Target, a bacterial amidohydrolase-related domain-containing protein (the sequence may be one domain of it): MMWKVCDEFKIPIMVHTGTGIPFSLPAHCIGRAKQFPNVKCIFAHSGMILGAGEVFLAADECSNIYMDTSWTAAHHIEHMVKHYGAKRVMFAGDEASNIPSELAKYNTIDLTEEEWQWCMGRAANEVFRLGLQF

Starting binder, a nanobody, numbered sequentially along the chain: QVQLVESGGGLVQAGGSLRLSCAASGSVDSFPGAGWYRQAPGKQRDFLAVIDSQGGPTYADSVKGRFTISRDNAKNTAYLQMNSLKVEDTAVYYCAAFLDYLNLFVYWGQGTQVTVSS

All structures here are computed models, and whether each edit helps or hurts binding is likewise a computer prediction that no measurement has confirmed.

### Candidate 1: three edits in CDR3

Q: What happens with F98M + N103H + F105D? In the starting design, which is the first working design, Phe98 packs against the target's Ile99. Asn103 hydrogen-bonds with Gly93 and Asp94. Phe105 sits among Phe91, Ile99 and Met120, and its backbone pairs with that of Phe91.

A: The candidate is far inferior by the score, and the working design stays. The model finds no reliable placement for the edited residues, so no new contacts can be read. One likely problem is Asp105, which puts a charge where the target offers greasy side chains, but the three edits cannot be separated.

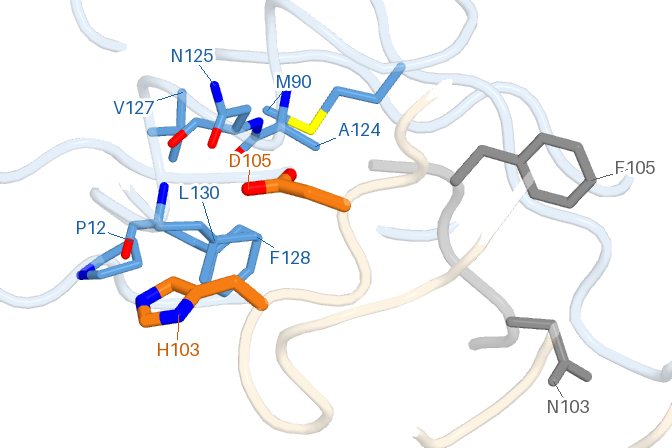
N103H and F105D (new side chains orange, old ones gray) near the target's Met90, Phe128 and Leu130 (blue). Dashes in these pictures mark polar contacts in a single prediction; the text counts only contacts that most of the models share.

### Candidate 2: three more in CDR3

Q: How does F98Y + L102F + Y107N fare? Phe98 packs on the target's Ile99. Leu102 touches Met14 and Asp94, and its backbone bonds with Gly93 and Asp94. Tyr107 lies against Phe134.

A: Predicted binding is much weaker, so nothing is carried forward. Tyr98 has no lasting contact, Phe102 only grazes Met14 and Ala92, and Asn107 only brushes Gly121 and Asn125. Phe105 also loses its backbone bond with Phe91. Small, polar Asn107 probably cannot replace an aromatic ring against Phe134, though its share of the loss is unknown.

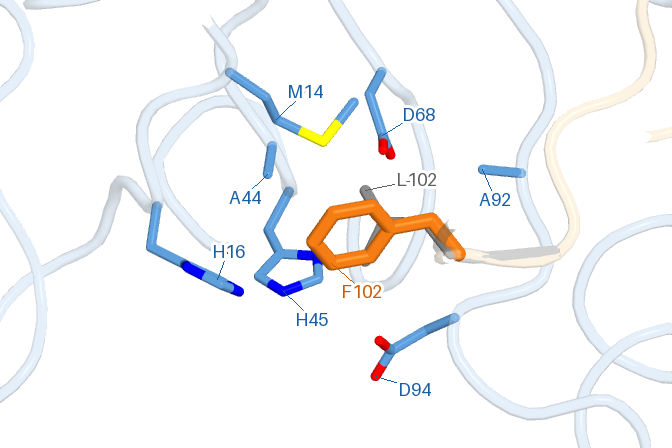
L102F beside the target's Met14, Ala92 and Asp94.

### Candidate 3: a smaller residue at 106

Q: Can Val106, which packs on the target's Leu130 and Leu132 from CDR3, be trimmed by V106A?

A: The edit is predicted to destabilize the complex, and the working design is kept. Ala106 makes only glancing contact with Met120 and Gly121. The binder's Tyr107 gains packing on Leu132 and Gln133, plus a hydrogen bond to the backbone of Gln133, yet this does not make up the loss. Alanine is probably too small to cover the two leucines.

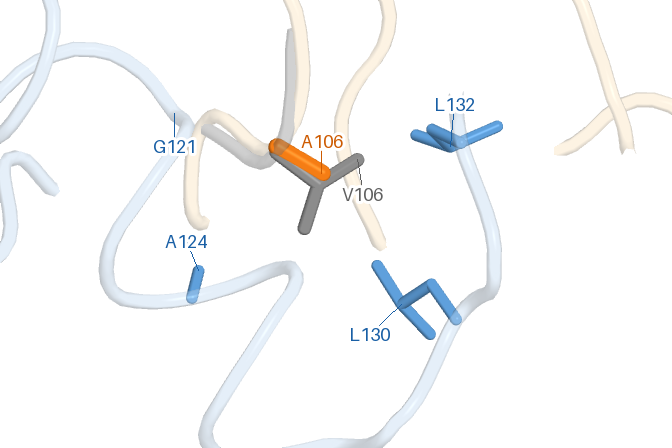
V106A near the target's Leu130 and Leu132.

### Candidate 4: a larger ring at 105

Q: Does F105W improve on Phe105, which packs on the target's Phe91, Ile99 and Met120 and shares a backbone bond with Phe91?

A: By the score it is far inferior, and it is dropped. Trp105 still packs on Phe91 and Ile99 but loses Met120 and the backbone bond. Nearby, the binder's Tyr101 lets go of both Met14 and Phe128. The larger side chain seems to fit poorly and disturb its neighbors.

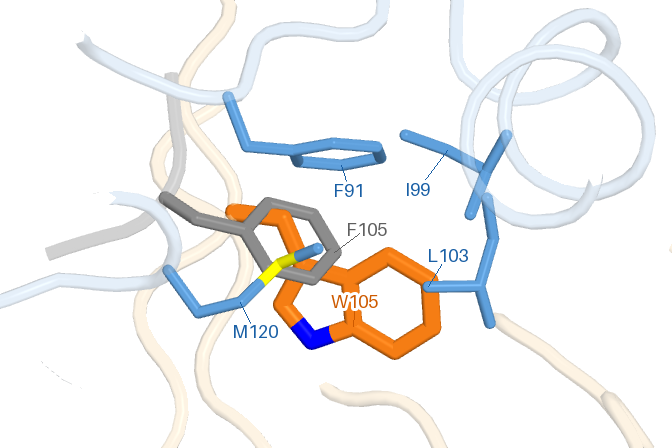
F105W against the target's Phe91, Ile99 and Met120.

### Candidate 5: losing a ring at 101

Q: Tyr101, in CDR3, packs on the target's Met14 and Phe128. Does Y101V cost anything?

A: Hardly: predicted binding is about level, and with no gain the working design stays as it is. Val101 keeps Met14 and gives up Phe128. Its nonpolar side chain appears to be enough here, so an aromatic ring is not strictly needed.

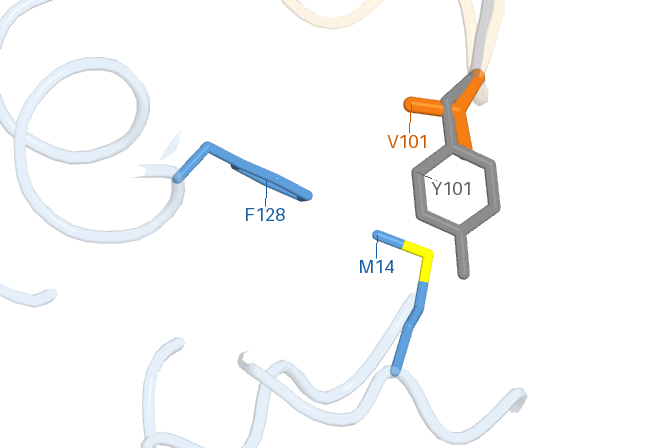
Y101V with the target's Met14 and Phe128.

### Candidate 6: three edits across the CDR3 loop

Q: What does L102Y + N103G + V106A do? Leu102 packs on the target's Met14 and Asp94 and pairs through its backbone with Gly93 and Asp94. Asn103 bonds with the same two residues, using its side chain for Asp94. Val106 covers Leu130 and Leu132.

A: The candidate is inferior by the score and is not adopted. Tyr102 now packs on Phe128, without its former backbone bonds. Gly103 keeps backbone bonds with Gly93 and Asp94 but has no side chain to offer, and Ala106 makes only slight contacts. V106A was also unfavorable alone, so it may contribute; the other two shares stay unknown.

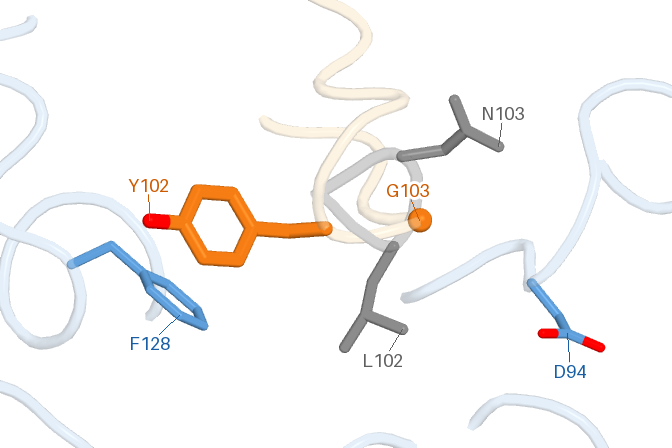
L102Y and N103G near the target's Asp94 and Phe128.

### Candidate 7: edits in three loops

Q: And D29S + T58G + L102Y? Asp29 in CDR1 and Thr58 in CDR2 have no steady contact with the target, while Leu102 packs on Met14 and Asp94 and holds Gly93 and Asp94 through its backbone.

A: Predicted binding is much weaker, and the working design does not change. Ser29 and Gly58 still touch nothing steadily. Tyr102 packs on Met14 and Ala44 and keeps both backbone partners. Elsewhere Tyr101 loses Phe128. These contacts do not explain so large a drop, nor which edit causes it.

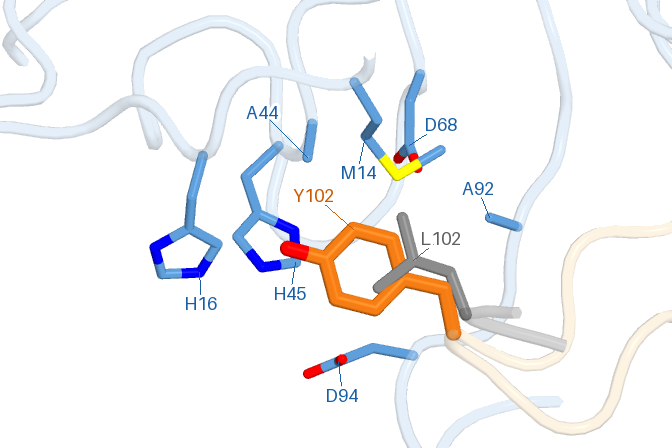
L102Y near the target's Met14, Ala44 and Asp94.

### Candidate 8: a larger residue at 106

Q: If Val106 packs on the target's Leu130 and Leu132, does V106F pack better?

A: No; the edit is predicted to destabilize the complex, and valine stays. Phe106 still reaches both leucines, but the binder's Tyr101 loses Phe128 and the side chain of Asn103 loses its bond to the backbone of Asp94. The extra bulk probably unsettles the rest of the loop.

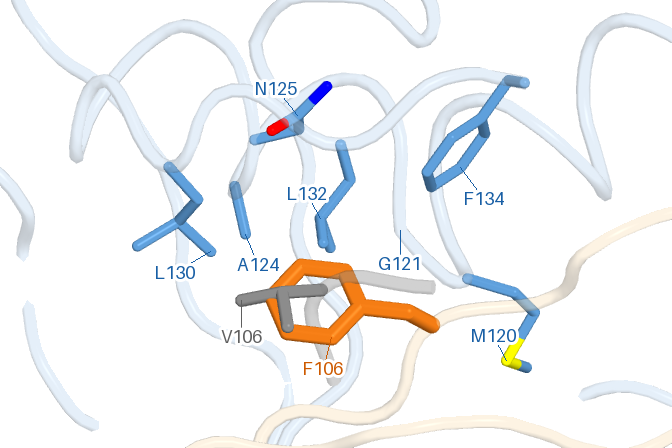
V106F among the target's Leu130, Leu132 and Phe134.

### Candidate 9: two edits in CDR2, one in CDR3

Q: What about V50I + D52Q + Y101F? Val50 packs on the target's Ile99, Asp52 just reaches Ala96, and Tyr101 packs on Met14 and Phe128.

A: This candidate is superior by the score and becomes the working design. Ile50 and Gln52 both pack on Ala96, and Phe101 keeps both of its partners. Asn103 gains packing on Ile99, while Trp108 gains Leu103 and a hydrogen bond from its backbone to Gln117. More nonpolar surface at 50 may help, but the credit belongs to the trio.

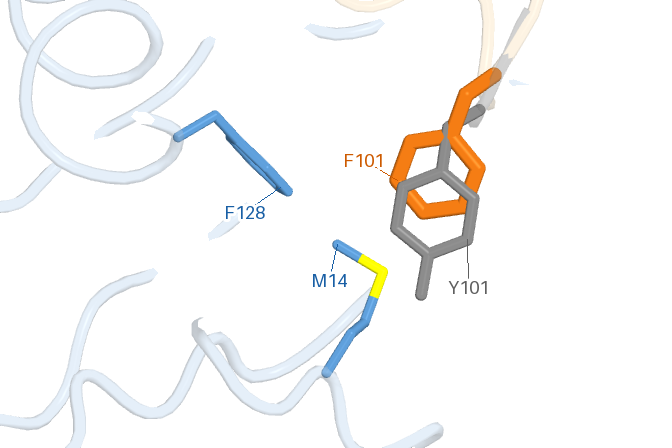
Y101F packed by the target's Met14 and Phe128.

### Candidate 10: polar residues in CDR2 and CDR3

Q: Starting from the new working design, how does I50S + L102N + Y107F do? Ile50 packs on the target's Ala96, Leu102 packs on Met14 with backbone bonds to Gly93 and Asp94, and Tyr107 lies on Phe134.

A: Predicted binding is weaker, so the edits are set aside. Ser50 has no steady contact. Asn102 gains a hydrogen bond with Asp68 but loses Met14 and the bond with Gly93. Phe107 still packs on Phe134. Polar side chains at 50 and 102 probably give up useful nonpolar contact, though the bundle hides each share.

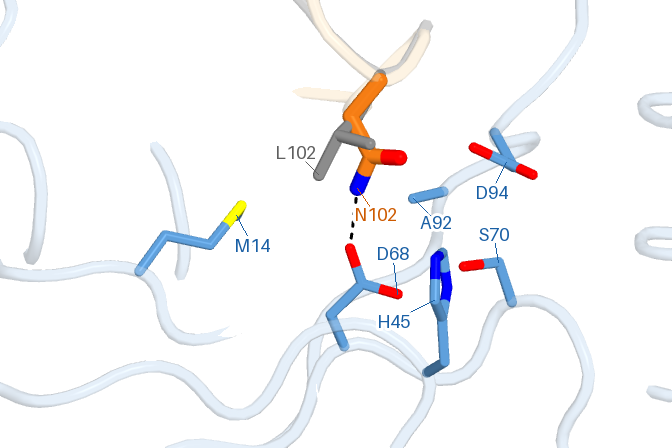
L102N near the target's Met14, Asp68 and Asp94.

### Candidate 11: larger rings at 101 and 102

Q: Does F98L + F101W + L102Y help? Phe98 packs on the target's Ile99, Phe101 on Met14 and Phe128, and Leu102 on Met14, with backbone bonds to Gly93 and Asp94.

A: It is far inferior by the score, and the working design holds. Leu98 scarcely meets Ile99, and Trp101 finds no steady partner. Tyr102 gains much, packing on His45, Asp68, Ala92 and Asp94 and bonding with Asp68. Yet the binder's Val2 loses its backbone bonds with Gly131 and Gln133. The added bulk may push the binder out of place; no single edit can be blamed.

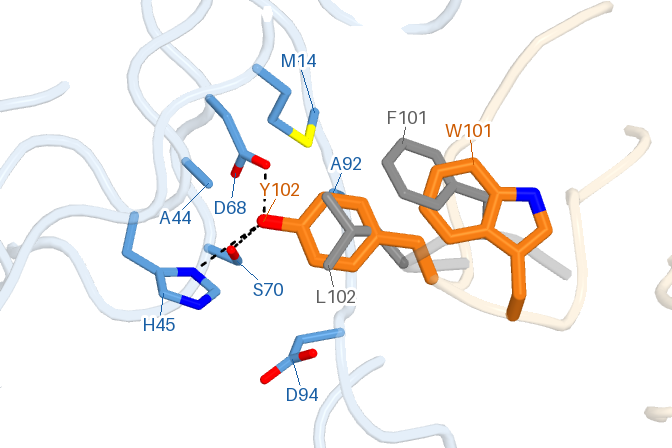
F101W and L102Y near the target's Met14, His45 and Asp68.

### Candidate 12: smaller residues in two loops

Q: What follows from Q52T + N103G + V106A? Gln52 packs on the target's Ala96. Asn103 bonds with Gly93 and Asp94 and packs on Ala96 and Ile99. Val106 covers Leu130 and Leu132.

A: The candidate is predicted to destabilize the complex strongly, and it goes no further. The whole binder shifts. Thr52 still packs on Ala96 and Gly103 keeps its backbone bonds, but Ala106 now sits on Phe91, and Phe101 loses Met14. Lost side-chain bulk at 103 and 106 may loosen the loop, though the two cannot be told apart here.

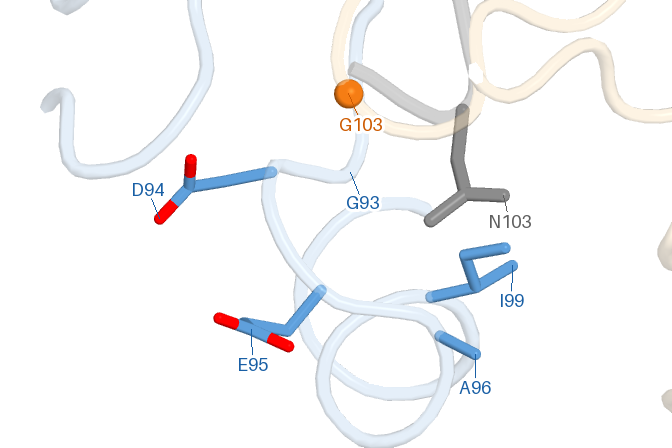
N103G near the target's Gly93, Asp94 and Ile99.

### Candidate 13: a ring replaced at 105

Q: Phe105 packs on the target's Phe91, Ile99 and Met120 and bonds with the backbone of Phe91. What does F105M change?

A: Predicted binding is stronger, and F105M joins the working design. Met105 keeps the backbone bond and packs on Phe91 and Met120, leaving Ile99 to the binder's Tyr37 and Phe47, which now pack there. Thr58 gains Ala96, while Ile50 and Gln52 lose it. A flexible, nonpolar side chain probably suits these greasy neighbors.

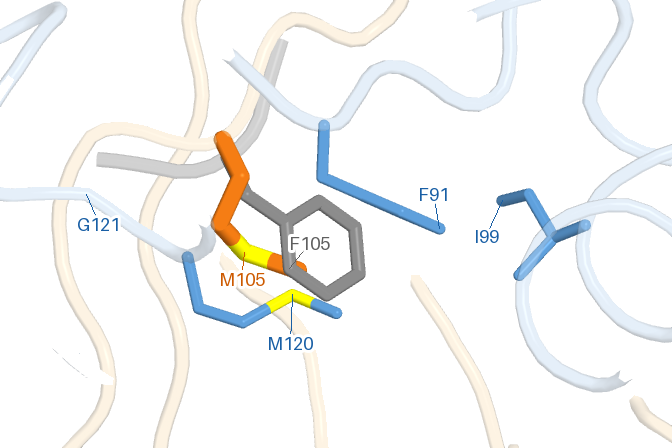
F105M near the target's Phe91, Ile99 and Met120.

### Candidate 14: no side chain at 102

Q: Leu102 packs on the target's Met14 while its backbone bonds with Gly93 and Asp94. Is the side chain needed, or will L102G do?

A: The edit is inferior by the score, and leucine remains. Gly102 keeps both backbone bonds but loses Met14. The nonpolar side chain therefore seems to contribute in its own right.

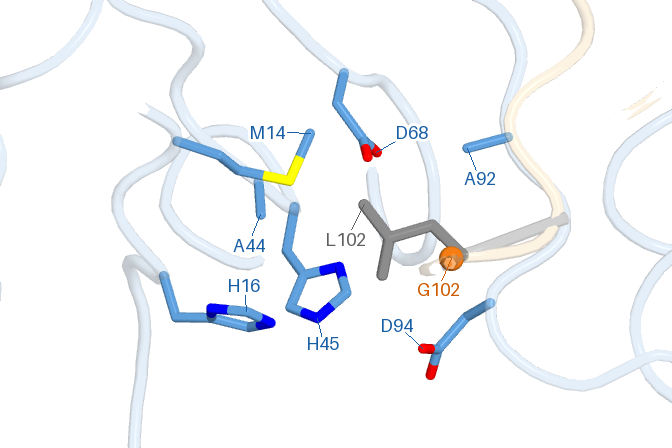
L102G near the target's Met14, Gly93's neighbor Asp94, and Ala92.

### Candidate 15: a similar residue at 50

Q: Ile50, in CDR2, now packs on the target's Ile99. Does I50L matter?

A: The score barely moves, so the working design keeps isoleucine. Leu50 touches Ala96 and Ile99 only lightly. The two side chains are alike in size and greasiness, which fits the even result.

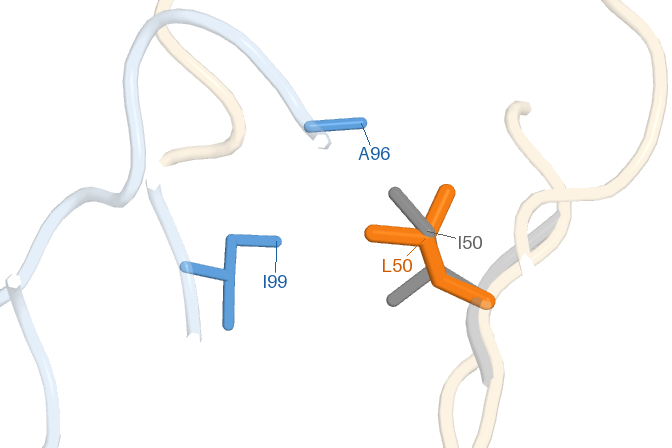
I50L by the target's Ala96 and Ile99.

### Candidate 16: losing the ring at 107

Q: Tyr107, late in CDR3, packs on the target's Phe134. Can Y107V stand in?

A: Predicted binding is much weaker, and tyrosine stays. Val107 loses Phe134 and just reaches Gly121. Phe47 and Asn103 gain contacts elsewhere, without rescuing the design. Valine is probably too small, and lacks the aromatic face, to cover Phe134.

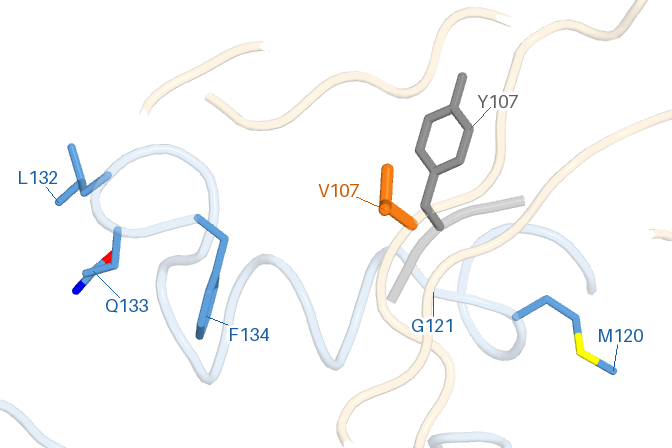
Y107V near the target's Gly121 and Phe134.

### The overall best and what the target wants

The best design overall is candidate 13, carrying V50I + D52Q + Y101F + F105M, and its predicted binding is far stronger than the start's: QVQLVESGGGLVQAGGSLRLSCAASGSVDSFPGAGWYRQAPGKQRDFLAIIQSQGGPTYADSVKGRFTISRDNAKNTAYLQMNSLKVEDTAVYYCAAFLDFLNLMVYWGQGTQVTVSS

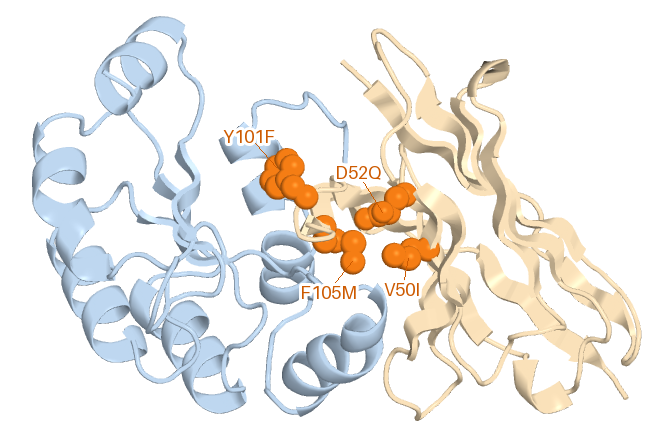
The whole final complex, target pale blue and binder pale orange, with the side chains changed from the start as orange spheres.

The predictions favor a mostly nonpolar CDR3 pressed against the target. Position 106 wants valine, facing Leu130 and Leu132: alanine and phenylalanine each do worse alone. Position 105 wants a nonpolar side chain beside Phe91 and Met120; methionine beats phenylalanine, tryptophan is much worse, and aspartate appears only in a failed trio. Position 102 favors leucine on Met14, since glycine alone does worse; phenylalanine, tyrosine and asparagine lose too, but only in company.

At 107, keep an aromatic ring for Phe134. Valine fails alone; phenylalanine keeps the contact but was tried only within a losing trio. Position 101 is more forgiving: valine matches tyrosine, and phenylalanine belongs to a winning trio. At 50, isoleucine and leucine score alike, while serine is doubtful.

Asn103, bonded to Gly93 and Asp94, and Phe98 are best left alone, though their replacements were tested only in bundles. Framework contacts, such as Arg45's salt bridge with the target's Glu113, persist in the final model, but no edit tests them. Above all, the predictions advise against shrinking 102, 106 or 107, and against adding bulk at 105 or 106.